# Mutating a nanobody against a Tardiphaga GYD domain-containing protein

Target sequence: MLPAFNEQLAIQAKLNMLLGAEAYDALFLGFECGVIFEDVVHVYVPSADAAIAISIAYPKQVAQAVAGVMKLPISDVHVLPRNYSDV

Starting nanobody sequence: QVQLVESGGGLVQAGGSLRLSCAASGSSGRIGVPGWYRQAPGKQRDFLAVILTSGRAVYADSVKGRFTISRDNAKNTAYLQMNSLKVEDTAVYYCAASLSGELFYIYWGQGTQVTVSS

Structure prediction before any mutation:
């Protein structure tokens, strides 16, 4: 399952609310929720640094935001850089 | 194989300060993005801080203004400066880090005890 455009915006807004603008702006600019399959969600940000930092700091908040908007259980989150090398 | 090693924990009086260190052991690669967690007895692990390679840091609200994450690339070491310590800061403190050039692996240390007495 892939979130629709309105669902993408709602997930981003919920993350901003959960984390506050400072943390959101540091780590989640350019965030996009990808495919949800068997309670696992793949999410993307432009930077490998930010992907790692989110995996350390906020995996539960990402799961909460996605689950709340999509009305699906989320048990695991994979945070990935958006198909780009870290040059 | 990579091992993260925390140091600098111990006993400190409330209002005091400690600096924790996290280093990669052996000839392992360079620390990429480090962060700190803690776990008090009977509680879940709490995120504390993470610092990007740009130097931009993100803190949990509970420690903002009291704790500072930093890194020294020449020493391949991350630090957590903890000021104005409170009894409720008593916990085992863990570092976590990626290594430069590795995207999918977060390494964890074994933890260092911090005890804040009143």
């Amino acid at each position: 399952m892939l979130p629709a455009f309105n669902e993408q915006l709602a997930i981003q807004a919920k993350l901003n609310m959960l984390l506050g603008a400072e943390a959101y702006d540091a780590l989640f600019l350019g965030f996009e929720c990808g495919v949800i399959f068997e309670d696992v969600v793949h999410v993307y940000v432009p930077s490998a640094d930010a992907a790692i930092a989110i995996s350390i700091a906020y995996p539960k908040q990402v799961a909460q935001a996605v689950a709340g908007v999509m009305k699906l259980p989320i048990s695991d989150v994979h945070v990935l850089p958006r198909n780009y090398s870290d040059v | 194989q990579v091992q993260l090693v925390e140091s600098g924990g111990g006993l400190v009086q409330a209002g005091g300060s400690l600096r924790l260190s996290c280093a990669a052991s052996g000839s392992s690669g360079r620390i990429g993005v480090p962060g700190w967690y803690r776990q008090a007895p009977g509680k879940q692990r709490d995120f504390l801080a993470v610092i990007l390679t740009s130097g931009r840091a993100v803190y949990a609200d509970s420690v903002k203004g009291r704790f500072t994450i930093s890194r020294d690339n020449a020493k391949n070491t991350a630090y957590l400066q903890m000021n104005s310590l409170k009894v409720e800061d008593t916990a085992v403190y863990y570092c976590a880090a990626s290594l430069s050039g590795e995207l999918f692996y977060i390494y964890w240390g074994q933890g260092t005890q911090v005890t804040v007495s009143s």

The target was a GYD domain-containing protein from an unclassified Tardiphaga, possibly a single domain of it. The site was mostly helical, spanning target E22 to L27 and A48 to K60, with a nearby strand around P81. It offered hydrophobic side chains such as L27, I52 and I56 alongside charged E22, D49 and K60.

All structures came from modelling, and every effect on binding was predicted from them rather than measured. Numbering runs sequentially along each chain, without an antibody scheme. Each variant was compared with its parent, the best binder up to that point.

## 1. V50T+R56Y

Both mutations lay in the binder's CDR2, where V50 had packed against target A53 and I56, and R56 against target A26. With V50T+R56Y, the complex was predicted to be less stable. No reliable pose emerged. Threonine may have brought an unwelcome hydroxyl into a nonpolar contact, but the tyrosine could equally have been responsible.

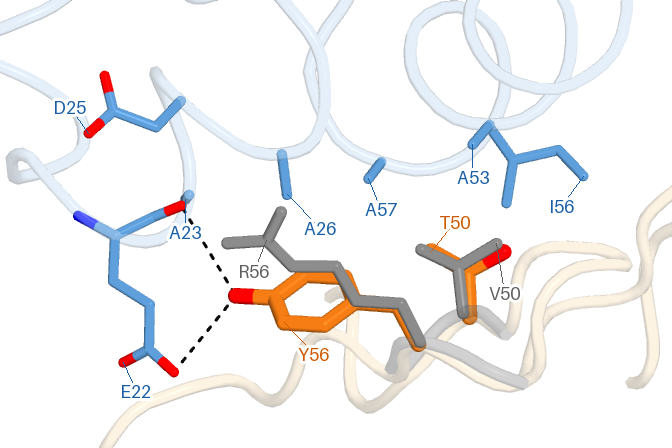
V50T+R56Y near target A26, A53 and I56, with old side chains in gray, new ones in orange and target residues in blue. Only one of the repeated predictions is pictured each time, with dashes for its possible hydrogen bonds; the text counts only contacts that most of the models share.

## 2. V58I

Binder V58, also in CDR2, had rested against target A23, L27 and Y58. Predicted binding was essentially preserved under V58I. Isoleucine kept only the contact with target L27, so a slightly larger hydrophobic group seemed tolerable but offered no advantage. The parent was retained.

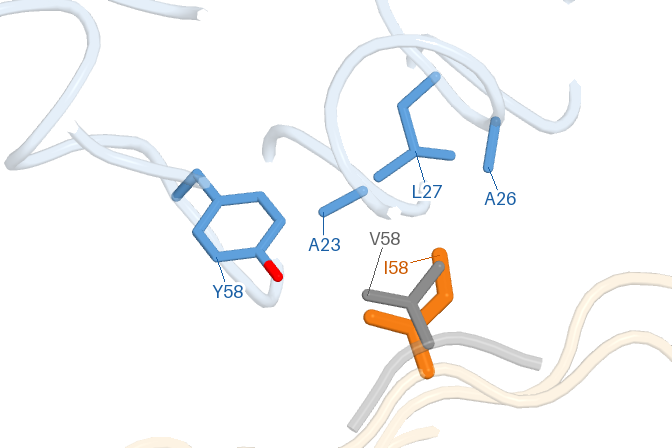
V58I beside target A23, L27 and Y58.

## 3. V58S+A96Q

Binder V58 had covered target A23, L27 and Y58, while A96 in CDR3 had grazed target I56. V58S+A96Q was predicted to be strongly detrimental to binding. The model found no convincing pose. Serine may have given up hydrophobic packing, or glutamine may have crowded target I56.

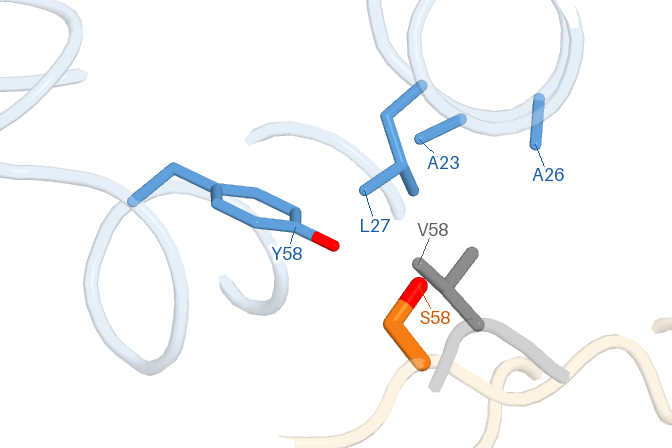
V58S beside target A23, L27 and Y58.

## 4. V33Y+R56Y+S98T

In CDR1, binder V33 had sat against target D49, I52 and A53. Binder R56 had met target A26, and S98 in CDR3 had met target I52. The V33Y+R56Y+S98T variant's affinity was estimated to be far below the parent's. Its placement was uncertain. An aromatic ring might not have fitted valine's space against the helix, though no mutation was isolated here.

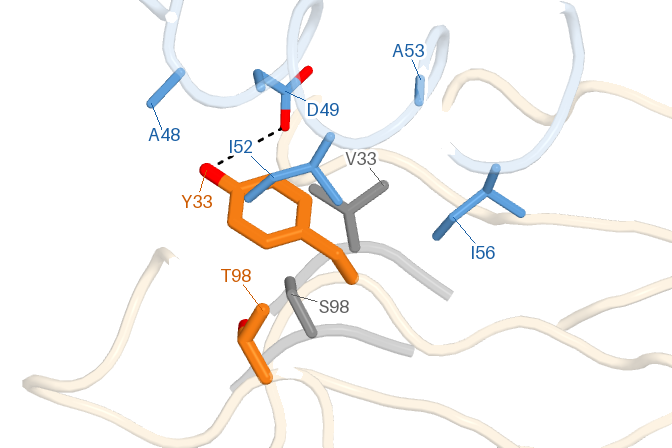
V33Y and S98T near target D49, I52 and A53.

## 5. V33W

Here binder V33, the neighbour of target D49, I52 and A53, was changed alone. Once the binder acquired V33W, the modelled complex was much less stable. No dependable pose remained. Tryptophan is hydrophobic like valine, so its bulk was the likely problem.

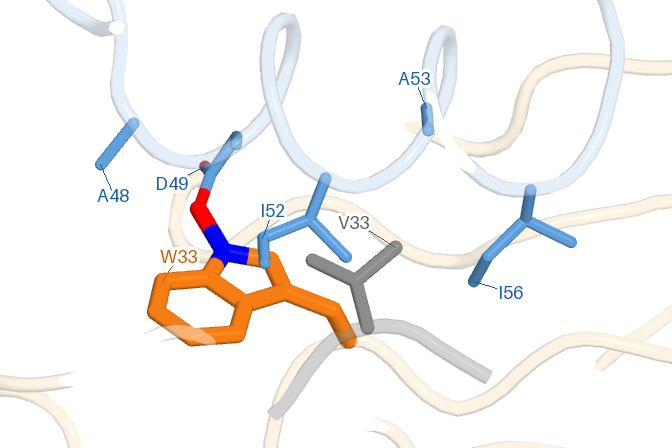
V33W facing target D49, I52 and A53.

## 6. R56L

Binder R56 had packed against target A26, without a salt bridge. Binding under R56L was predicted to be preserved. Leucine made the same contact, suggesting that arginine's hydrocarbon stem served here and its charge was dispensable. With no clear gain, arginine stayed.

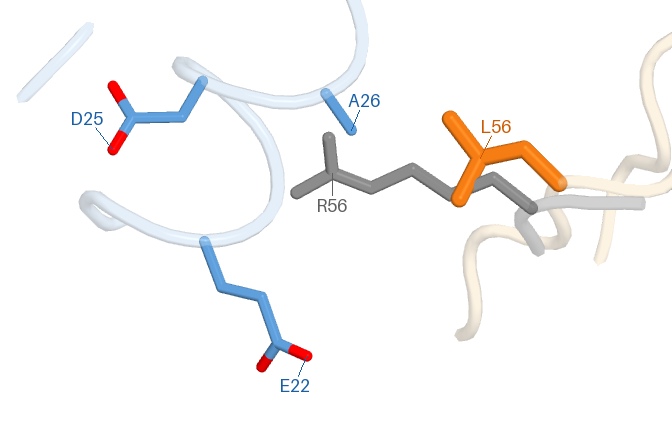
R56L near target E22, D25 and A26.

## 7. S28I+V58D+Y105H

Binder S28 in CDR1 and Y105 in CDR3 had made no lasting target contact, whereas V58 had touched target A23, L27 and Y58. S28I+V58D+Y105H was predicted to be detrimental to binding. The pose could not be settled. Aspartate was the natural suspect, since burying a carboxylate against nonpolar groups is costly, but the other mutations could have affected loop shape.

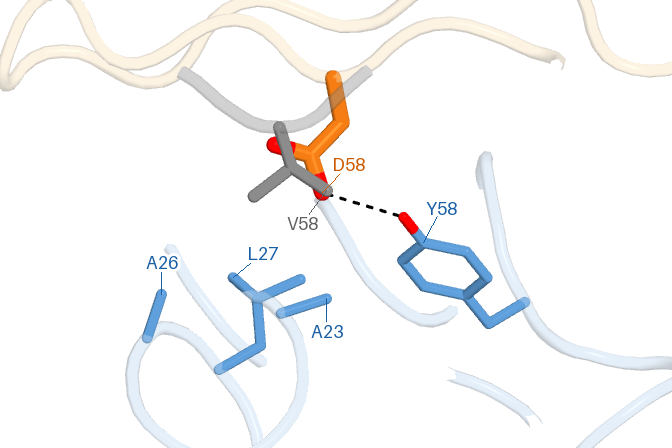
V58D beside target A23, L27 and Y58.

## 8. V33I+R56Y

Binder V33 had contacted target D49, I52 and A53, and binder R56 had contacted target A26. The estimated affinity of V33I+R56Y was lower than the parent's. Both new side chains kept those same partners, so the contacts did not explain the loss. Every variant carrying R56Y had fared worse, but always with other mutations present.

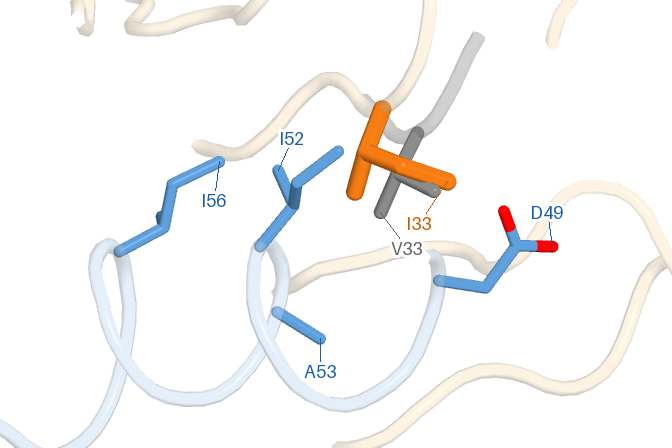
V33I facing target D49, I52 and A53.

## 9. G35F+S54D+I106R

Binder G35 in CDR1 had brushed target I56, S54 in CDR2 had brushed target D49, and I106 in CDR3 had packed against target I56. With G35F+S54D+I106R, the complex was expected to be far less stable. No credible pose was found. Each mutation carried a plausible cost: a ring where there had been no side chain, an acid near another acid, and a charge on a hydrophobic contact.

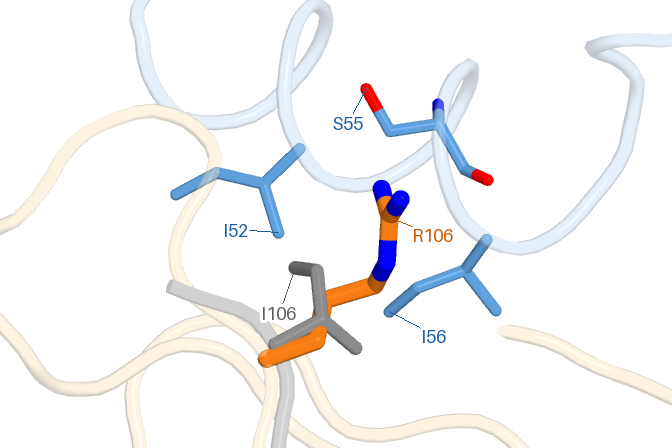
I106R placed on the parent's pose, near target I52, S55 and I56.

## 10. V58D+S98K+I106L

Binder V58 had lain against target A23, L27 and Y58, binder S98 against target I52, and binder I106 against target I56. Predicted binding was severely impaired under V58D+S98K+I106L. The model could not place the binder reliably. Charges on nonpolar surfaces may have been to blame, although even the conservative leucine could not be cleared.

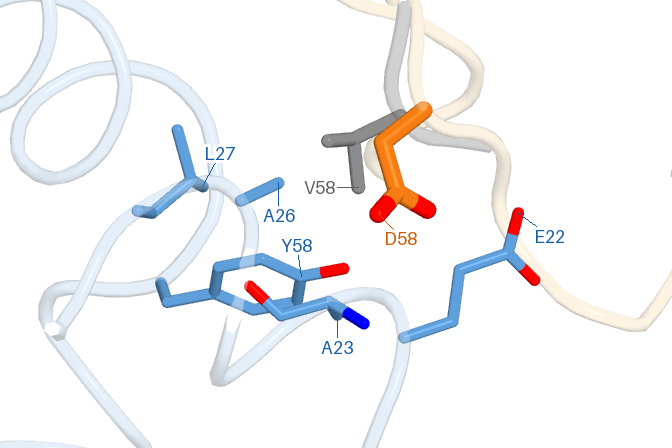
V58D placed on the parent's pose, near target A23, L27 and Y58.

## 11. L52S

Binder L52 in CDR2 had bridged target L27 and D49. L52S was predicted to be highly detrimental to binding. This single change left no trustworthy pose. Serine was probably too short and polar to fill the space between the two helical stretches.

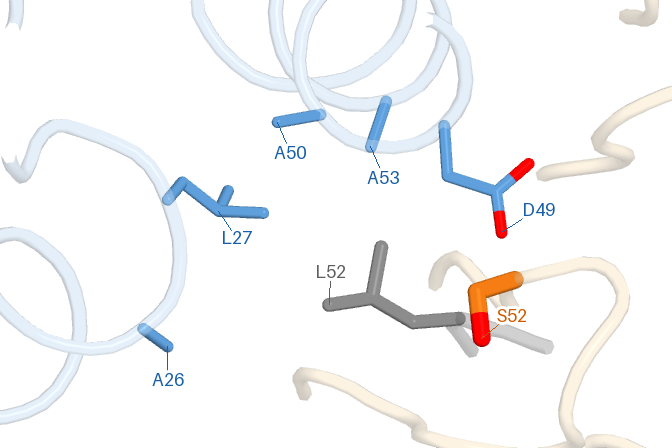
L52S near target L27, D49 and A53.

## 12. E102D+L103P+F104I

In CDR3, binder E102 had grazed target I52, L103 had grazed target I52 and P81, and F104 had packed against target L80. The E102D+L103P+F104I variant's affinity was estimated to be higher than the parent's, and it became the new parent.

Binder D102 made no persistent contact, P103 lightly touched target I52, and I104 packed against target P81. Binder framework residue F47 also gained contact with target I56. Proline restricts the backbone and may have helped seat the loop, but the credit belonged to the set.

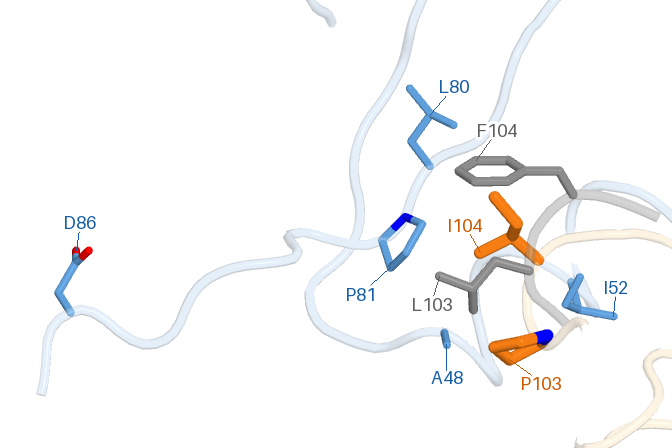
L103P and F104I near target I52, L80 and P81.

## 13. V33L+G35A+I106F

In this parent, binder V33 had met target D49, I52 and A53, binder G35 had skimmed target I56, and binder I106 had met target I52, S55 and I56. With V33L+G35A+I106F, the predicted complex was much less stable. It had no well-defined pose. Every mutation added volume against the same helical stretch, so crowding was a reasonable inference.

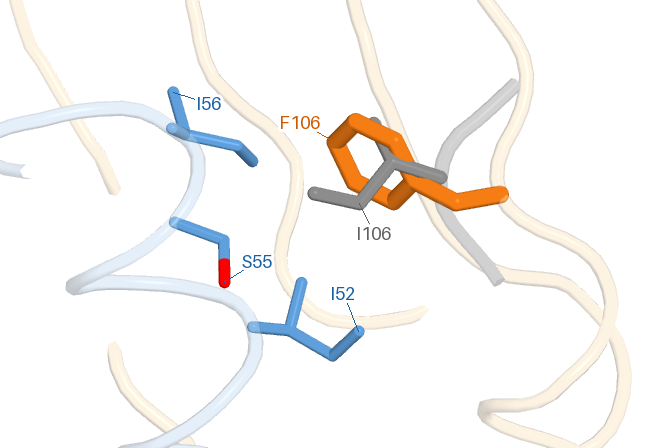
I106F placed on the parent's pose, near target I52, S55 and I56.

## 14. G29D+G55D

Neither binder G29 in CDR1 nor G55 in CDR2 had held a contact with the target. Predicted binding improved under G29D+G55D, and both mutations were carried forward. The aspartates also stayed clear of the target, while binder I106 lost its contact with target S55. The contacts did not explain the gain, though replacing glycines might have steadied the loops.

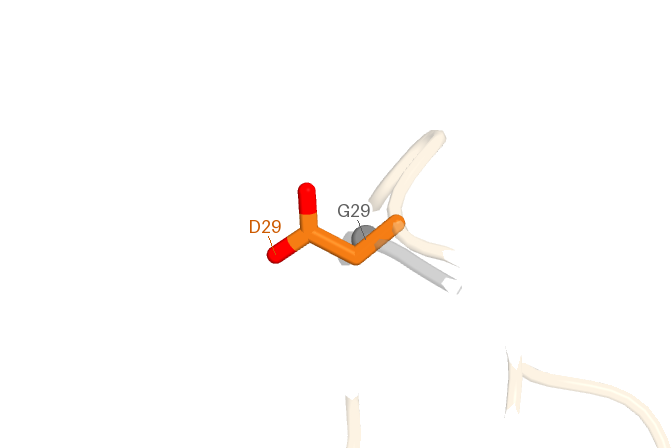
G29D, with no target residue close enough to be drawn.

## 15. G35L+P103G+I104A

Binder G35 had been in light contact with target I56, and P103 with target A48 and I52. Binder I104 had packed against target P81 and Y84. G35L+P103G+I104A was predicted to be very damaging to binding. No secure pose was obtained. Crowding at binder position 35, a looser CDR3 and lost packing at 104 were all possible causes.

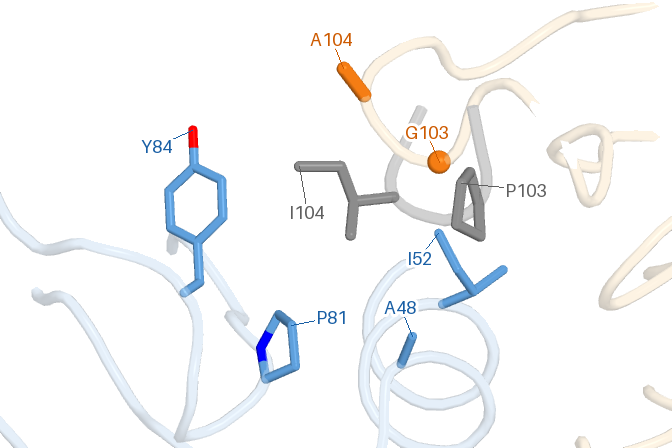
P103G and I104A placed on the parent's pose, near target A48, I52, P81 and Y84.

## 16. R56K+V58D+I104F

Binder R56 had touched target A26, binder V58 target A23, L27 and Y58, and binder I104 target P81 and Y84. The estimated affinity of R56K+V58D+I104F fell far below the parent's. The pose was unresolved. Lysine kept the charge and phenylalanine had been present in the starting binder, so suspicion again fell on V58D, without proof.

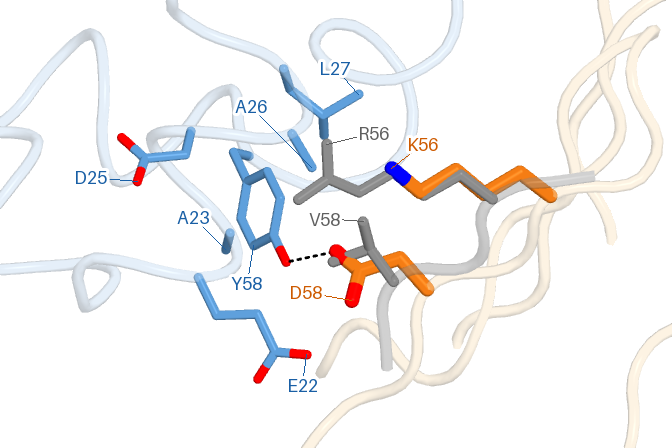
R56K and V58D near target A23, A26, L27 and Y58.

## 17. R56M+A96G+Y105P

Binder R56 had rested on target A26, binder A96 by now packed against target I56, and binder Y105 had just reached target I52. With R56M+A96G+Y105P, the complex was computed to be far less stable. No reliable arrangement appeared. Since leucine had been tolerated at binder position 56, methionine seemed a less likely cause than glycine and proline disturbing the CDR3 backbone.

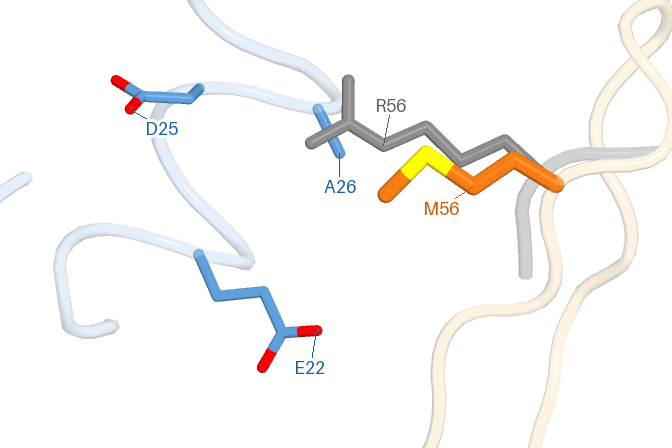
R56M placed on the parent's pose, near target E22, D25 and A26.

## 18. L52M+Y59L+Y105R

Binder L52 had spanned target L27 and D49, binder Y59 in CDR2 had lacked a stable contact, and binder Y105 had grazed target I52. Modelled binding was about the same under L52M+Y59L+Y105R, so the parent stayed. Binder M52 kept leucine's partners, L59 remained unengaged, and R105 still grazed target I52. Unlike serine, methionine apparently supplied enough hydrophobic bulk.

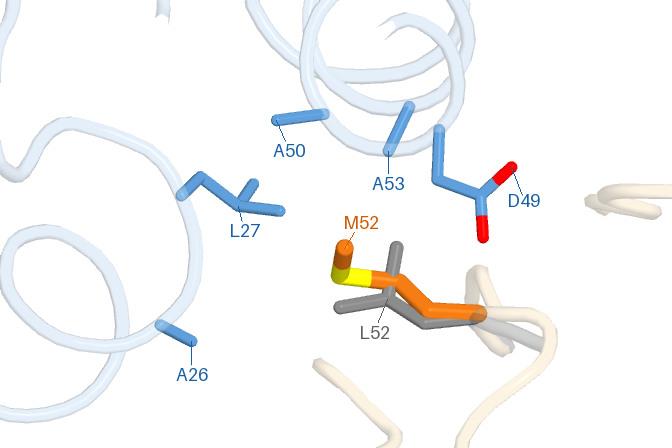
L52M near target L27, D49 and A53.

## 19. P34A

Binder P34, next to V33 in CDR1, had made no sustained target contact. P34A was predicted to be beneficial for binding and was kept.

Alanine made no lasting contact either, but the binder's framework contacts shifted. R45 gained a hydrogen bond to the backbone of target I56, and W108 packed against that same residue. Binder F47 lost target I56, and binder V58 lost target Y58. Removing proline's constraint may have let the binder settle differently on the helix.

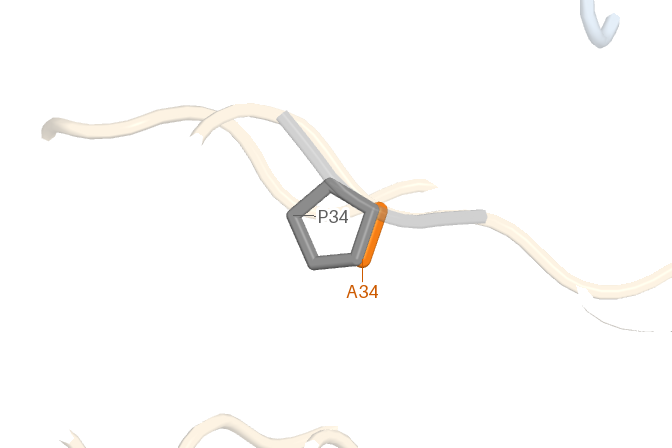
P34A, with no target residue close enough to be drawn.

## The resulting binder and what the target wants

The best design carried G29D+P34A+G55D+E102D+L103P+F104I. Its predicted binding was far better than the starting nanobody's, and its interface was modelled with confidence.

Final sequence: QVQLVESGGGLVQAGGSLRLSCAASGSSDRIGVAGWYRQAPGKQRDFLAVILTSDRAVYADSVKGRFTISRDNAKNTAYLQMNSLKVEDTAVYYCAASLSGDPIYIYWGQGTQVTVSS

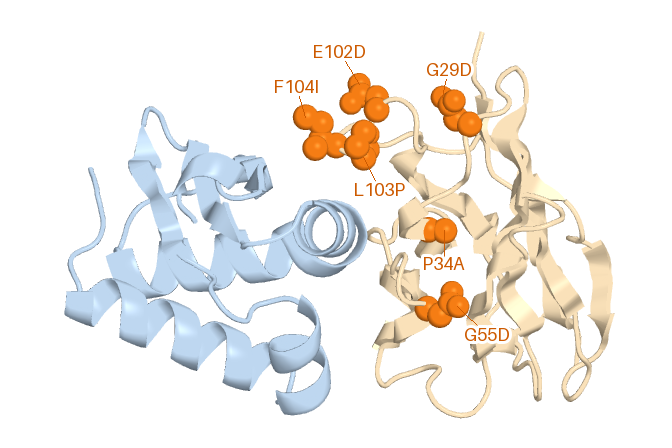
The final complex, with the target in pale blue, the binder in pale orange and side chains that differ from the start as orange spheres.

The predictions favored compact side chains against target I52, A53 and I56. Binder V33, V50, A96, S98 and I106 covered this surface, joined by W108 from the framework. Tryptophan at binder position 33 was strongly disfavored, as was every combination that enlarged G35.

Around target L27, the predictions favored aliphatic packing: leucine or possibly methionine at binder position 52, and valine or isoleucine at 58. Serine at 52 was costly, and every variant with serine or aspartate at 58 lost ground, although those mutations were never tested alone. Binder position 56 accepted arginine or leucine against target A26, while I104 packed against target P81 and F47 against target A57 and Y58.

Polar contacts completed the model. Binder T53 hydrogen-bonded to target D49, Q44 to target K60 and R45 to the backbone of target I56, while binder K64 formed a salt bridge with target E22. None of these binder residues was mutated, so their importance remained untested.

Overall, the predictions favored keeping the close-fitting hydrophobic centre, avoiding extra bulk or charge within it, and seeking gains in the surrounding loops, including at positions that never touched the target.